Nanobody edits against a bacterial YigZ family protein

The target was a putative YigZ family protein from bacteria, possibly a single domain of it.

Target sequence: MSDTYKTITSKIGQGTYTEKRSKFLSFCHHVSSQEQVKELLTTYRKKYYDARHICYAYVLGAERLIFRANDDGEPGSTAGKPILGQINKYELTDILVIVVRYYGGINLGTGGLMTAYRTAAEAGIENSEKVEQIVEETTERLFPYERINDVMRVVKEMSSRVISLEYGESCRIILSVRKSKIKELRHRLDKVLIKANP

Starting nanobody: QVKLEESGGGLVQAGRSLRLSCAASEHISDDTDMGWFRQAPGKERESVAVINIGLDFTSYADSVKGRFTISRDNAKKTLYLQMNSLKPEDTAVYYCAAGDWARGEIDSWGQGTQVTVSS

Co-folded model of the target and the binder:
């Protein structure tokens, strides 16, 4: 249960909202790091250089502990907060939602802005392809060659993935498995290797 | 410059509750992230819970989700962590923090308060 999280695919989800001639264009991107966010924001500022505002919010990580919202010159909490609220409504992470605004000459007021950014973000997220991902963790072991069959049996039985396996004076393996199984994997590896090291 | 001081730690039996408090020396902006970290012996410090009241945002580490509740009282300049259904695995030094979680830049740390959960 706690080793999954919800995100979107690399397919860009897009939405639009129009109110009093202002146009709000939303773009939902899968991101896995702040560097990816920074690169995308730079790209959008270049592409939409003539937009009045380029507002955004993002959440990163399976535990959703990394987040940010930005109003890009809109009145405080009128853009970034509504966008972040939509990300939270769908319980998404590893997502950046950008909303580009072209001003139409008529003020929307604070409530109108909040509604517009919320609605545009919602449309983009609804058009995004959602997926559930598994959180994986890694573990490393060094062991003698005579234990390779025992180790590989554990790897298979735990449905773990071999990241690397190196052969030298001893074997070195790096394994990945879903987080909910990492403690069991470590325990079973220890059991077969403790017997090898009396 | 903001000083954070934790209180409320101690020894508690598994299954019981404890509330941690973190007093700030001055008002902290609604837009500043505040939260709790913990560090068990021999392990790295980990984020436990975060709150940003300006953004109406909270989140929790998976290991405490559903058991712990973070809250902030601006009038009292105090951050709280309500810890219910405590487990031996929750044993750690708990640190109050304020800063920018997205950038990993913590401007202020408390001194820490020990929480020990006995079976």
């Amino acid at each position: 249960m706690s080793d999954t999280y919800k995100t979107i695919t690399s397919k860009i989800g897009q939405g639009t909202y129009t109110e009093k001639r202002s146009k709000f264009l939303s773009f939902c991107h899968h991101v896995s790091s702040q560097e990816q966010v920074k690169e995308l924001l730079t790209t959008y500022r270049k592409k939409y250089y003539d937009a009045r505002h380029i507002c955004y919010a993002y959440v990163l990580g399976a535990e959703r502990l990394i987040f940010r919202a930005n109003d890009d010159g809109e009145p405080g909490s009128t853009a970034g907060k509504p966008i972040l609220g939509q990300i939270n409504k769908y319980e998404l992470t590893d997502i950046l939602v950008i909303v580009v605004r072209y001003y139409g000459g008529i003020n929307l007021g604070t409530g109108g802005l909040m509604t517009a950014y919320r609605t545009a973000a919602e449309a983009g997220i609804e058009n995004s392809e959602k997926v559930e991902q598994i959180v994986e963790e890694t573990t490393e072991r060094l062991f003698p060659y005579e234990r390779i069959n025992d180790v590989m049996r554990v790897v298979k039985e735990m449905s773990s993935r071999v990241i690397s396996l190196e052969y030298g004076e001893s074997c070195r393996i790096i394994l990945s498995v879903r987080k909910s199984k990492i403690k069991e994997l470590r325990h079973r590896l220890d059991k077969v290797l403790i017997k090898a090291n009396p | 410059q903001v000083k954070l001081e934790e209180s409320g730690g101690g020894l508690v039996q598994a299954g019981r509750s404890l509330r941690l408090s973190c007093a700030a020396s001055e008002h902290i902006s609604d837009d500043t992230d505040m939260g709790w970290f913990r560090q068990a012996p021999g392990k790295e410090r980990e984020s436990v819970a975060v709150i940003n009241i300006g953004l109406d945002f909270t989140s929790y580490a998976d290991s405490v989700k559903g058991r712990f509740t973070i809250s902030r009282d601006n009038a009292k300049k105090t951050l709280y962590l309500q810890m219910n259904s405590l487990k031996p695995e929750d044993t750690a030094v708990y640190y109050c923090a304020a800063g920018d979680w997205a950038r990993g830049e913590i401007d202020s740390w408390g001194q820490g308060t020990q929480v020990t959960v006995s079976s």

The site centred on the target's strand from I66 to A69 and the preceding loop, E63 to L65, with helix residues Q34, K81, L84 and N88 nearby. Numbering runs sequentially along each chain, without an antibody scheme. All structures and binding effects here were computed rather than observed. Each edit was made to the best nanobody so far, called the parent sequence.

Trial 1. D56E lengthened a CDR2 aspartate that only grazed the target's K81 and N88. The variant was expected to bind about as well as the parent sequence, and the edit was not kept. Glutamate reached K81, packing against it and forming a salt bridge, while framework residue D62 paired with the target's K179. Exposed ion pairs often barely repay the cost of displacing water, which may have applied here.

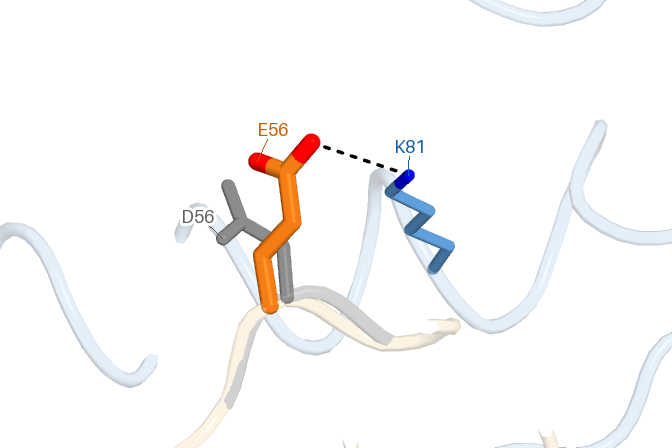
D56E beside the target's K81, with the old side chain gray, the new one orange and target residues blue. Each close-up shows one of several predicted models, with close polar atoms joined by dashes; the discussion ignores those that don't recur across predictions.

Trial 2. L55I swapped a CDR2 leucine, nestled against the target's F67, A69, K81 and L84, for its isomer. The prediction was a much worse binder, so leucine stayed. The variant could not be placed reliably on the target. Isoleucine is similarly hydrophobic but branches nearer the backbone, which suggested that this patch was selective about shape.

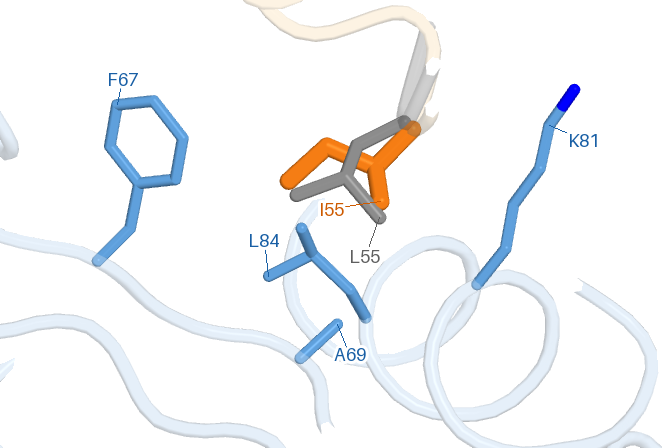
L55I with the target's F67, A69, K81 and L84.

Trial 3. F57Y added a hydroxyl to a CDR2 ring that lay against the target's F67, L84 and N88. The edit was predicted to enhance affinity, and this variant became the parent sequence. Tyrosine kept that packing and hydrogen-bonded to the backbone of the target's R64. The bridge from binder D62 to K179 also appeared, but it had accompanied no gain in trial 1, so the new hydrogen bond was the likelier cause.

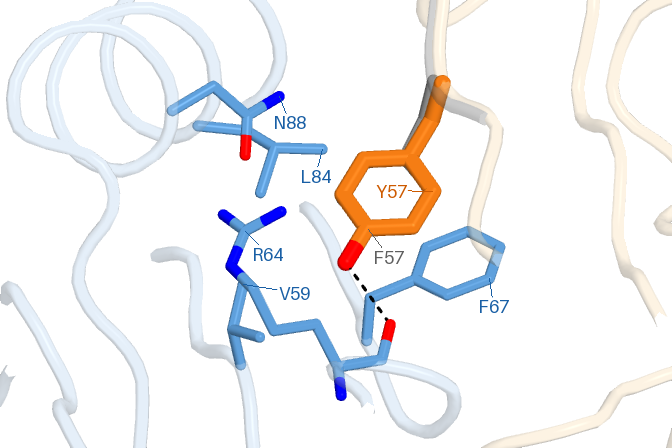
F57Y with the target's V59, R64, F67, L84 and N88.

Trial 4. A102R replaced a CDR3 alanine that touched the target's R68 and hydrogen-bonded through its backbone to Q34. Once arginine was introduced, the modelled interaction weakened sharply, and the edit was dropped. No dependable binding arrangement emerged. A long, positive side chain probably lacked room here and may also have been repelled by R68.

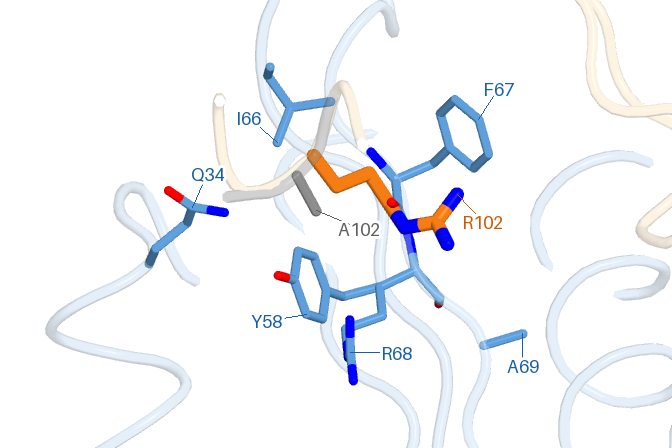
A102R overlaid on the parent pose, with the target's Q34, Y58 and I66 to A69.

Trial 5. D100Y put an aromatic ring in place of a CDR3 aspartate that formed a salt bridge with the target's R68. The predicted interaction was far weaker than that of the parent sequence, which stood. Tyrosine found no stable partner and the nanobody shifted, separating its Y57 from the target's N88 and its D62 from K179. Added bulk, lost charge or both could have been responsible.

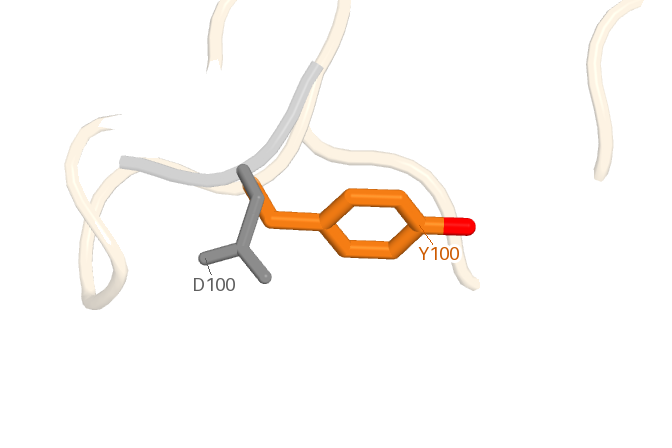
D100Y with the old binder overlaid on the new pose and no target residue near enough to draw.

Trial 6. S59F changed a CDR2 serine that rested on the target's R64 and hydrogen-bonded to the backbone of E63 and R64. The computed result was a large loss of binding, so serine was retained. The variant's position on the target was uncertain. Phenylalanine has no hydrogen-bonding side chain and was probably too large to sit so close to the loop.

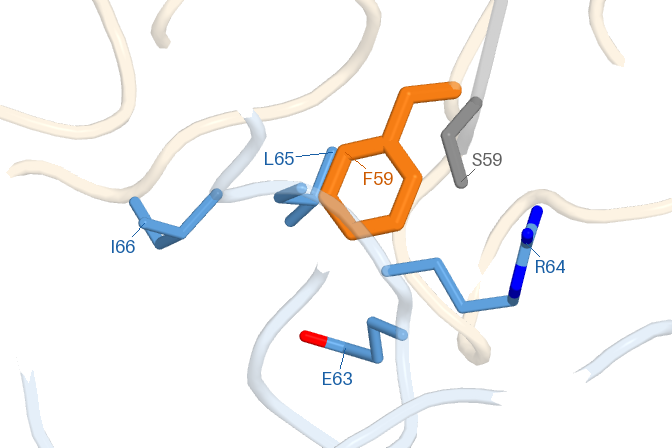
S59F overlaid on the parent pose, with the target's E63, R64, L65 and I66.

Trial 7. D33E extended a CDR1 aspartate that leaned on the target's F67. The variant was expected to fall far short of the parent sequence in binding and was set aside. It gave no trustworthy model of the complex. Since the charge was unchanged, the extra methylene may have crowded F67 or disturbed the nanobody's own loops.

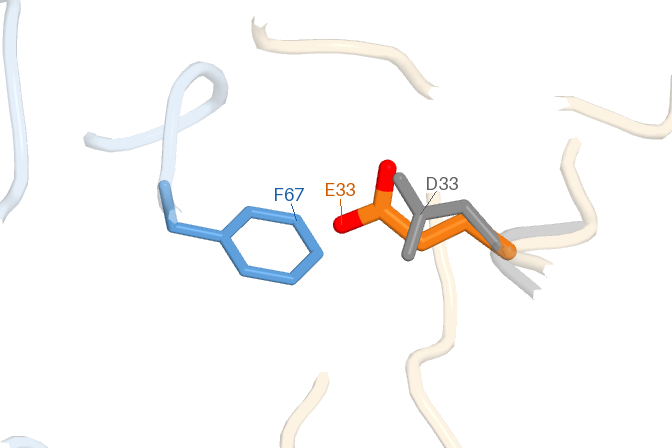
D33E overlaid on the parent pose, with the target's F67.

Trial 8. G54D gave a side chain to a CDR2 glycine whose backbone hydrogen-bonded to the target's K81. This was predicted to be a much worse binder, and the parent sequence stayed. The hydrogen bond survived, although binder V50 lost touch with the target's L65. That small change hardly explained the size of the drop; a poorly accommodated charge was one possibility.

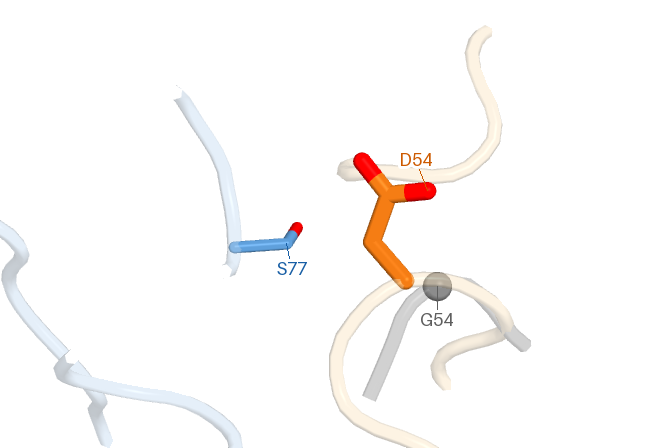
G54D with the target's S77.

Trial 9. S59D placed an acid where the binder's serine bonded to the backbone of the target's E63 and R64. The edit was predicted to reduce affinity greatly and was discarded. As with phenylalanine, no reliable placement was found. A charged aspartate cannot donate a hydrogen bond as serine does, and it would sit near the acidic E63. Both substitutions pointed to a need for a small, neutral, polar side chain.

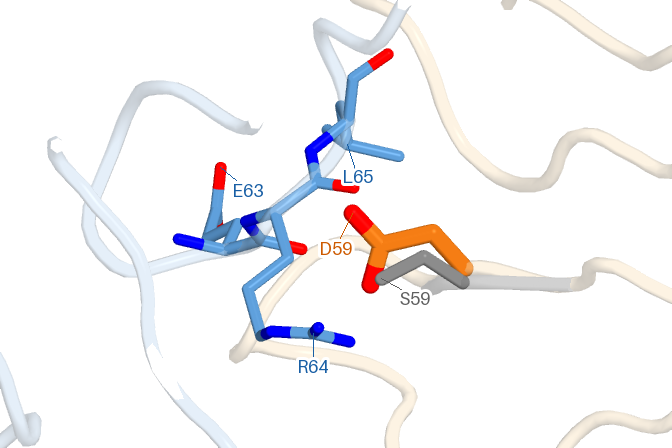
S59D overlaid on the parent pose, with the target's E63, R64 and L65.

Trial 10. R103D reversed the charge of a CDR3 arginine that sat close to the target's equally positive R68. With aspartate there, the modelled interaction strengthened, and the variant, still carrying F57Y, became the parent sequence. D103 formed a salt bridge with R68 and a hydrogen bond to the target's Q34. The gain plausibly came from turning a repulsion into an attraction.

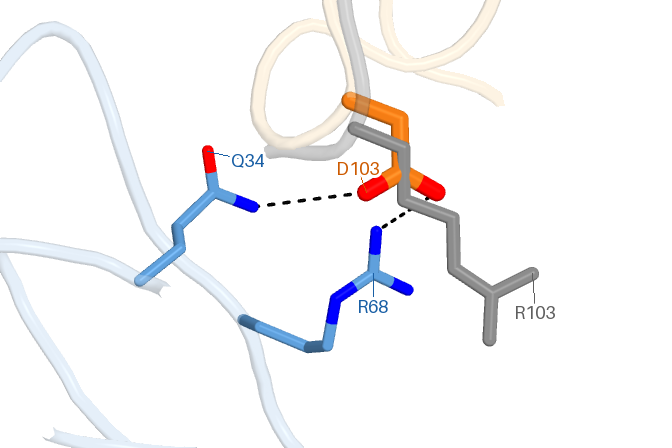
R103D with the target's Q34 and R68.

Trial 11. W101Y reduced the size of a CDR3 aromatic residue that only brushed the target's L65, I66 and F67. The predicted interaction roughly matched that of the parent sequence, and the edit was not carried forward. Tyrosine made slight contact with I66, while neighbouring A102 settled against the target's R68. Either ring apparently served here.

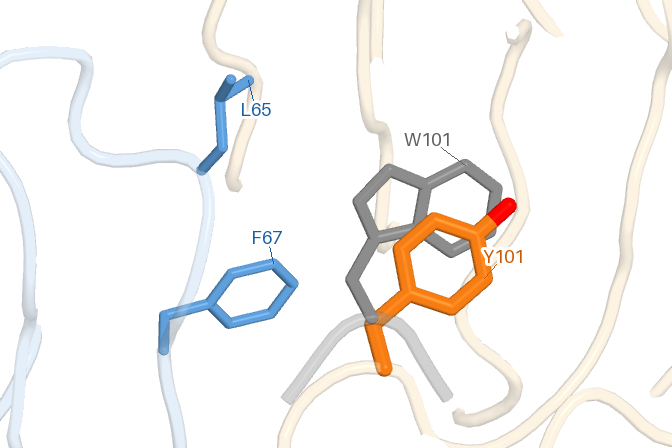
W101Y with the target's L65 and F67.

Trial 12. L55M put a flexible, unbranched side chain in place of the binder's leucine against the target's F67, A69, K81 and L84. The computed result was a loss of binding, though milder than with isoleucine, and leucine stayed. Methionine kept the hydrophobic partners but no longer packed on K81; binder A102 gained contact with R68. Leucine's shape seemed to fit this patch better than either alternative.

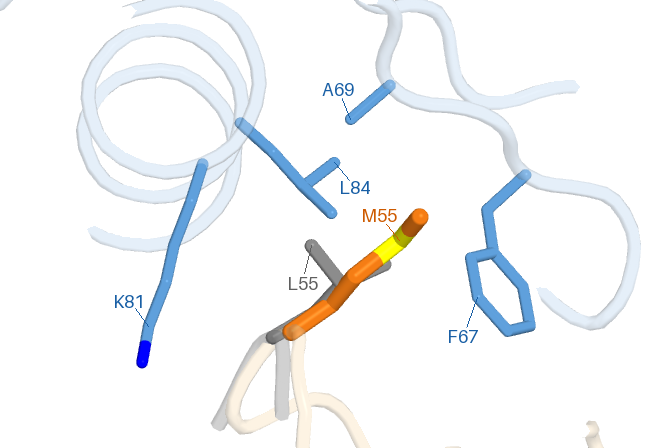
L55M with the target's F67, A69, K81 and L84.

Trial 13. W101V replaced the binder's tryptophan, lightly touching the target's L65 to F67, with a small branched residue. The variant was expected to bind far less well than the parent sequence and was dropped. Its placement was unreliable, which the loss of such slight contacts did not explain. Because tyrosine had been tolerated, a large ring may have been supporting the shape of CDR3.

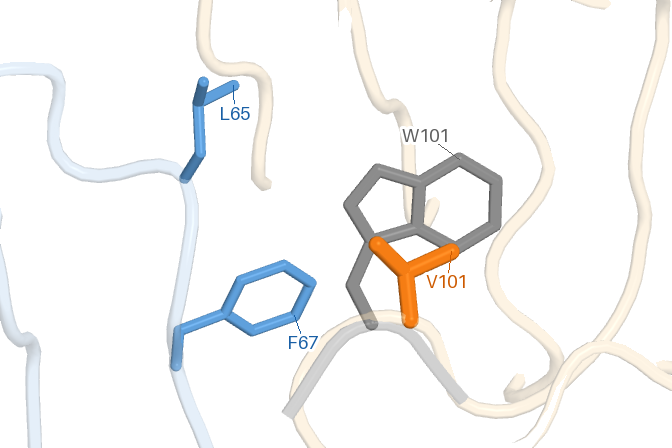
W101V overlaid on the parent pose, with the target's L65 and F67.

Trial 14. D100N removed the charge from the binder aspartate paired with the target's R68 while preserving its size. The prediction was an essentially neutral change, and the parent sequence stood. Asparagine gave up the salt bridge and only skimmed R68. D103, absent in trial 5, may have made this charge dispensable, or tyrosine's bulk may have been the earlier problem. The different backgrounds left that open.

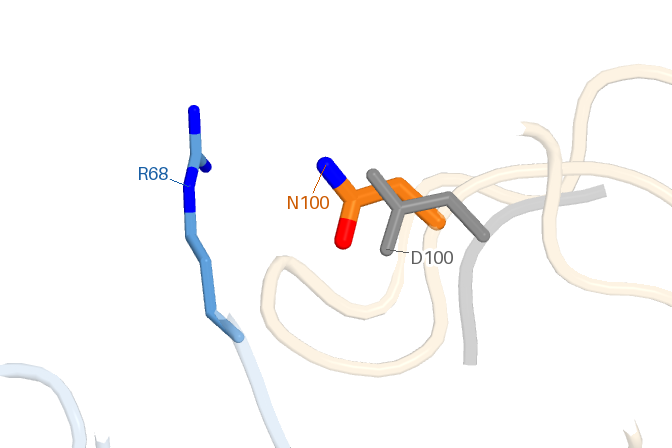
D100N with the target's R68.

Trial 15. G54S added a small polar side chain to the binder glycine whose backbone bonded to the target's K81. The edit was predicted to leave affinity about the same and was not kept. The backbone hydrogen bond persisted. Glycine itself therefore seemed unnecessary, and aspartate's penalty more likely reflected its charge or greater size.

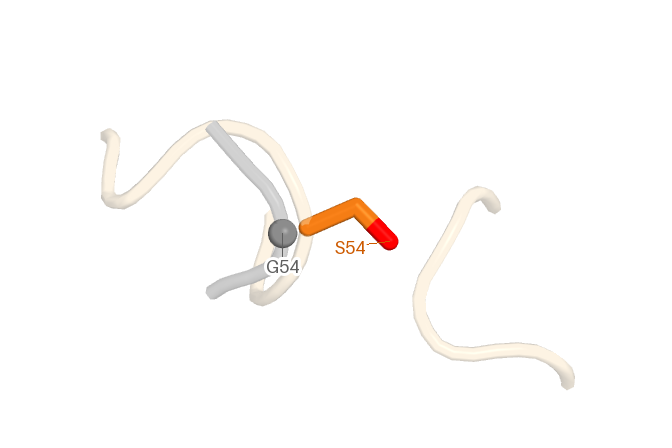
G54S, with no target residue near enough to draw.

Trial 16. Y57T removed the binder ring that packed on the target's V59, F67, L84 and N88 and bonded to the backbone of R64. The modelled binding persisted almost unaltered, so the parent sequence remained. Threonine still touched F67 and hydrogen-bonded to N88. Elsewhere, binder S59 gained contact with L65 but lost its bond to E63, and D33 came away from F67. The new hydrogen bond may have offset the lost contacts, consistent with a hydroxyl being useful at position 57.

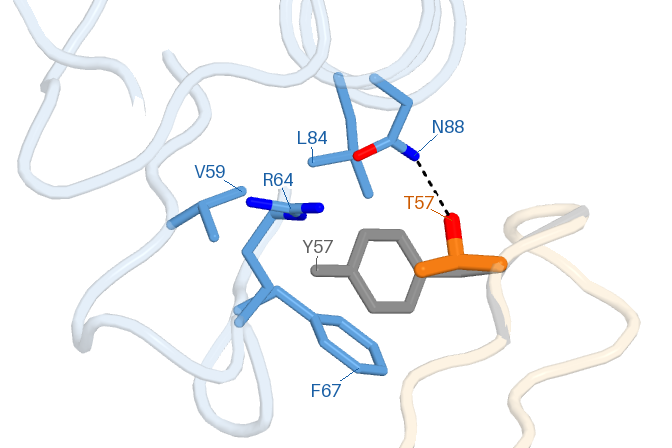
Y57T with the target's V59, R64, F67, L84 and N88.

The best design overall carried F57Y and R103D. It was predicted to bind far better than the starting nanobody, with a confidently modelled interface.

Final sequence: QVKLEESGGGLVQAGRSLRLSCAASEHISDDTDMGWFRQAPGKERESVAVINIGLDYTSYADSVKGRFTISRDNAKKTLYLQMNSLKPEDTAVYYCAAGDWADGEIDSWGQGTQVTVSS

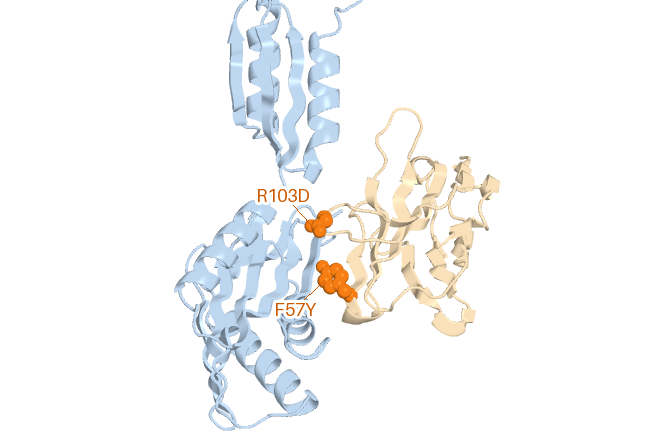
The final complex, with the target pale blue, the binder pale orange and the side chains that differ from the start as orange spheres.

The predictions favored a binder that closely surrounded the target's F67, here using D33, V50, N52, L55 and Y57. Leucine suited position 55 best, and aspartate was preferred over glutamate at 33. Position 57 favored a side chain able both to pack and to hydrogen-bond, either tyrosine or threonine. Serine at 59 fitted against the backbone of the target's E63 and R64, and position 54 accepted glycine or serine.

In CDR3, the predictions favored negative charge facing the target's R68. Aspartate at 103 supplied it, after which position 100 could be aspartate or asparagine. Position 101 needed an aromatic ring despite its light contact, and 102 did better with alanine than arginine. The things to avoid were positive charge beside R68, bulk at 59, 100 or 102, aspartate at 54 or 59, and hydrophobic swaps that changed the shape at 55 or removed the ring at 101.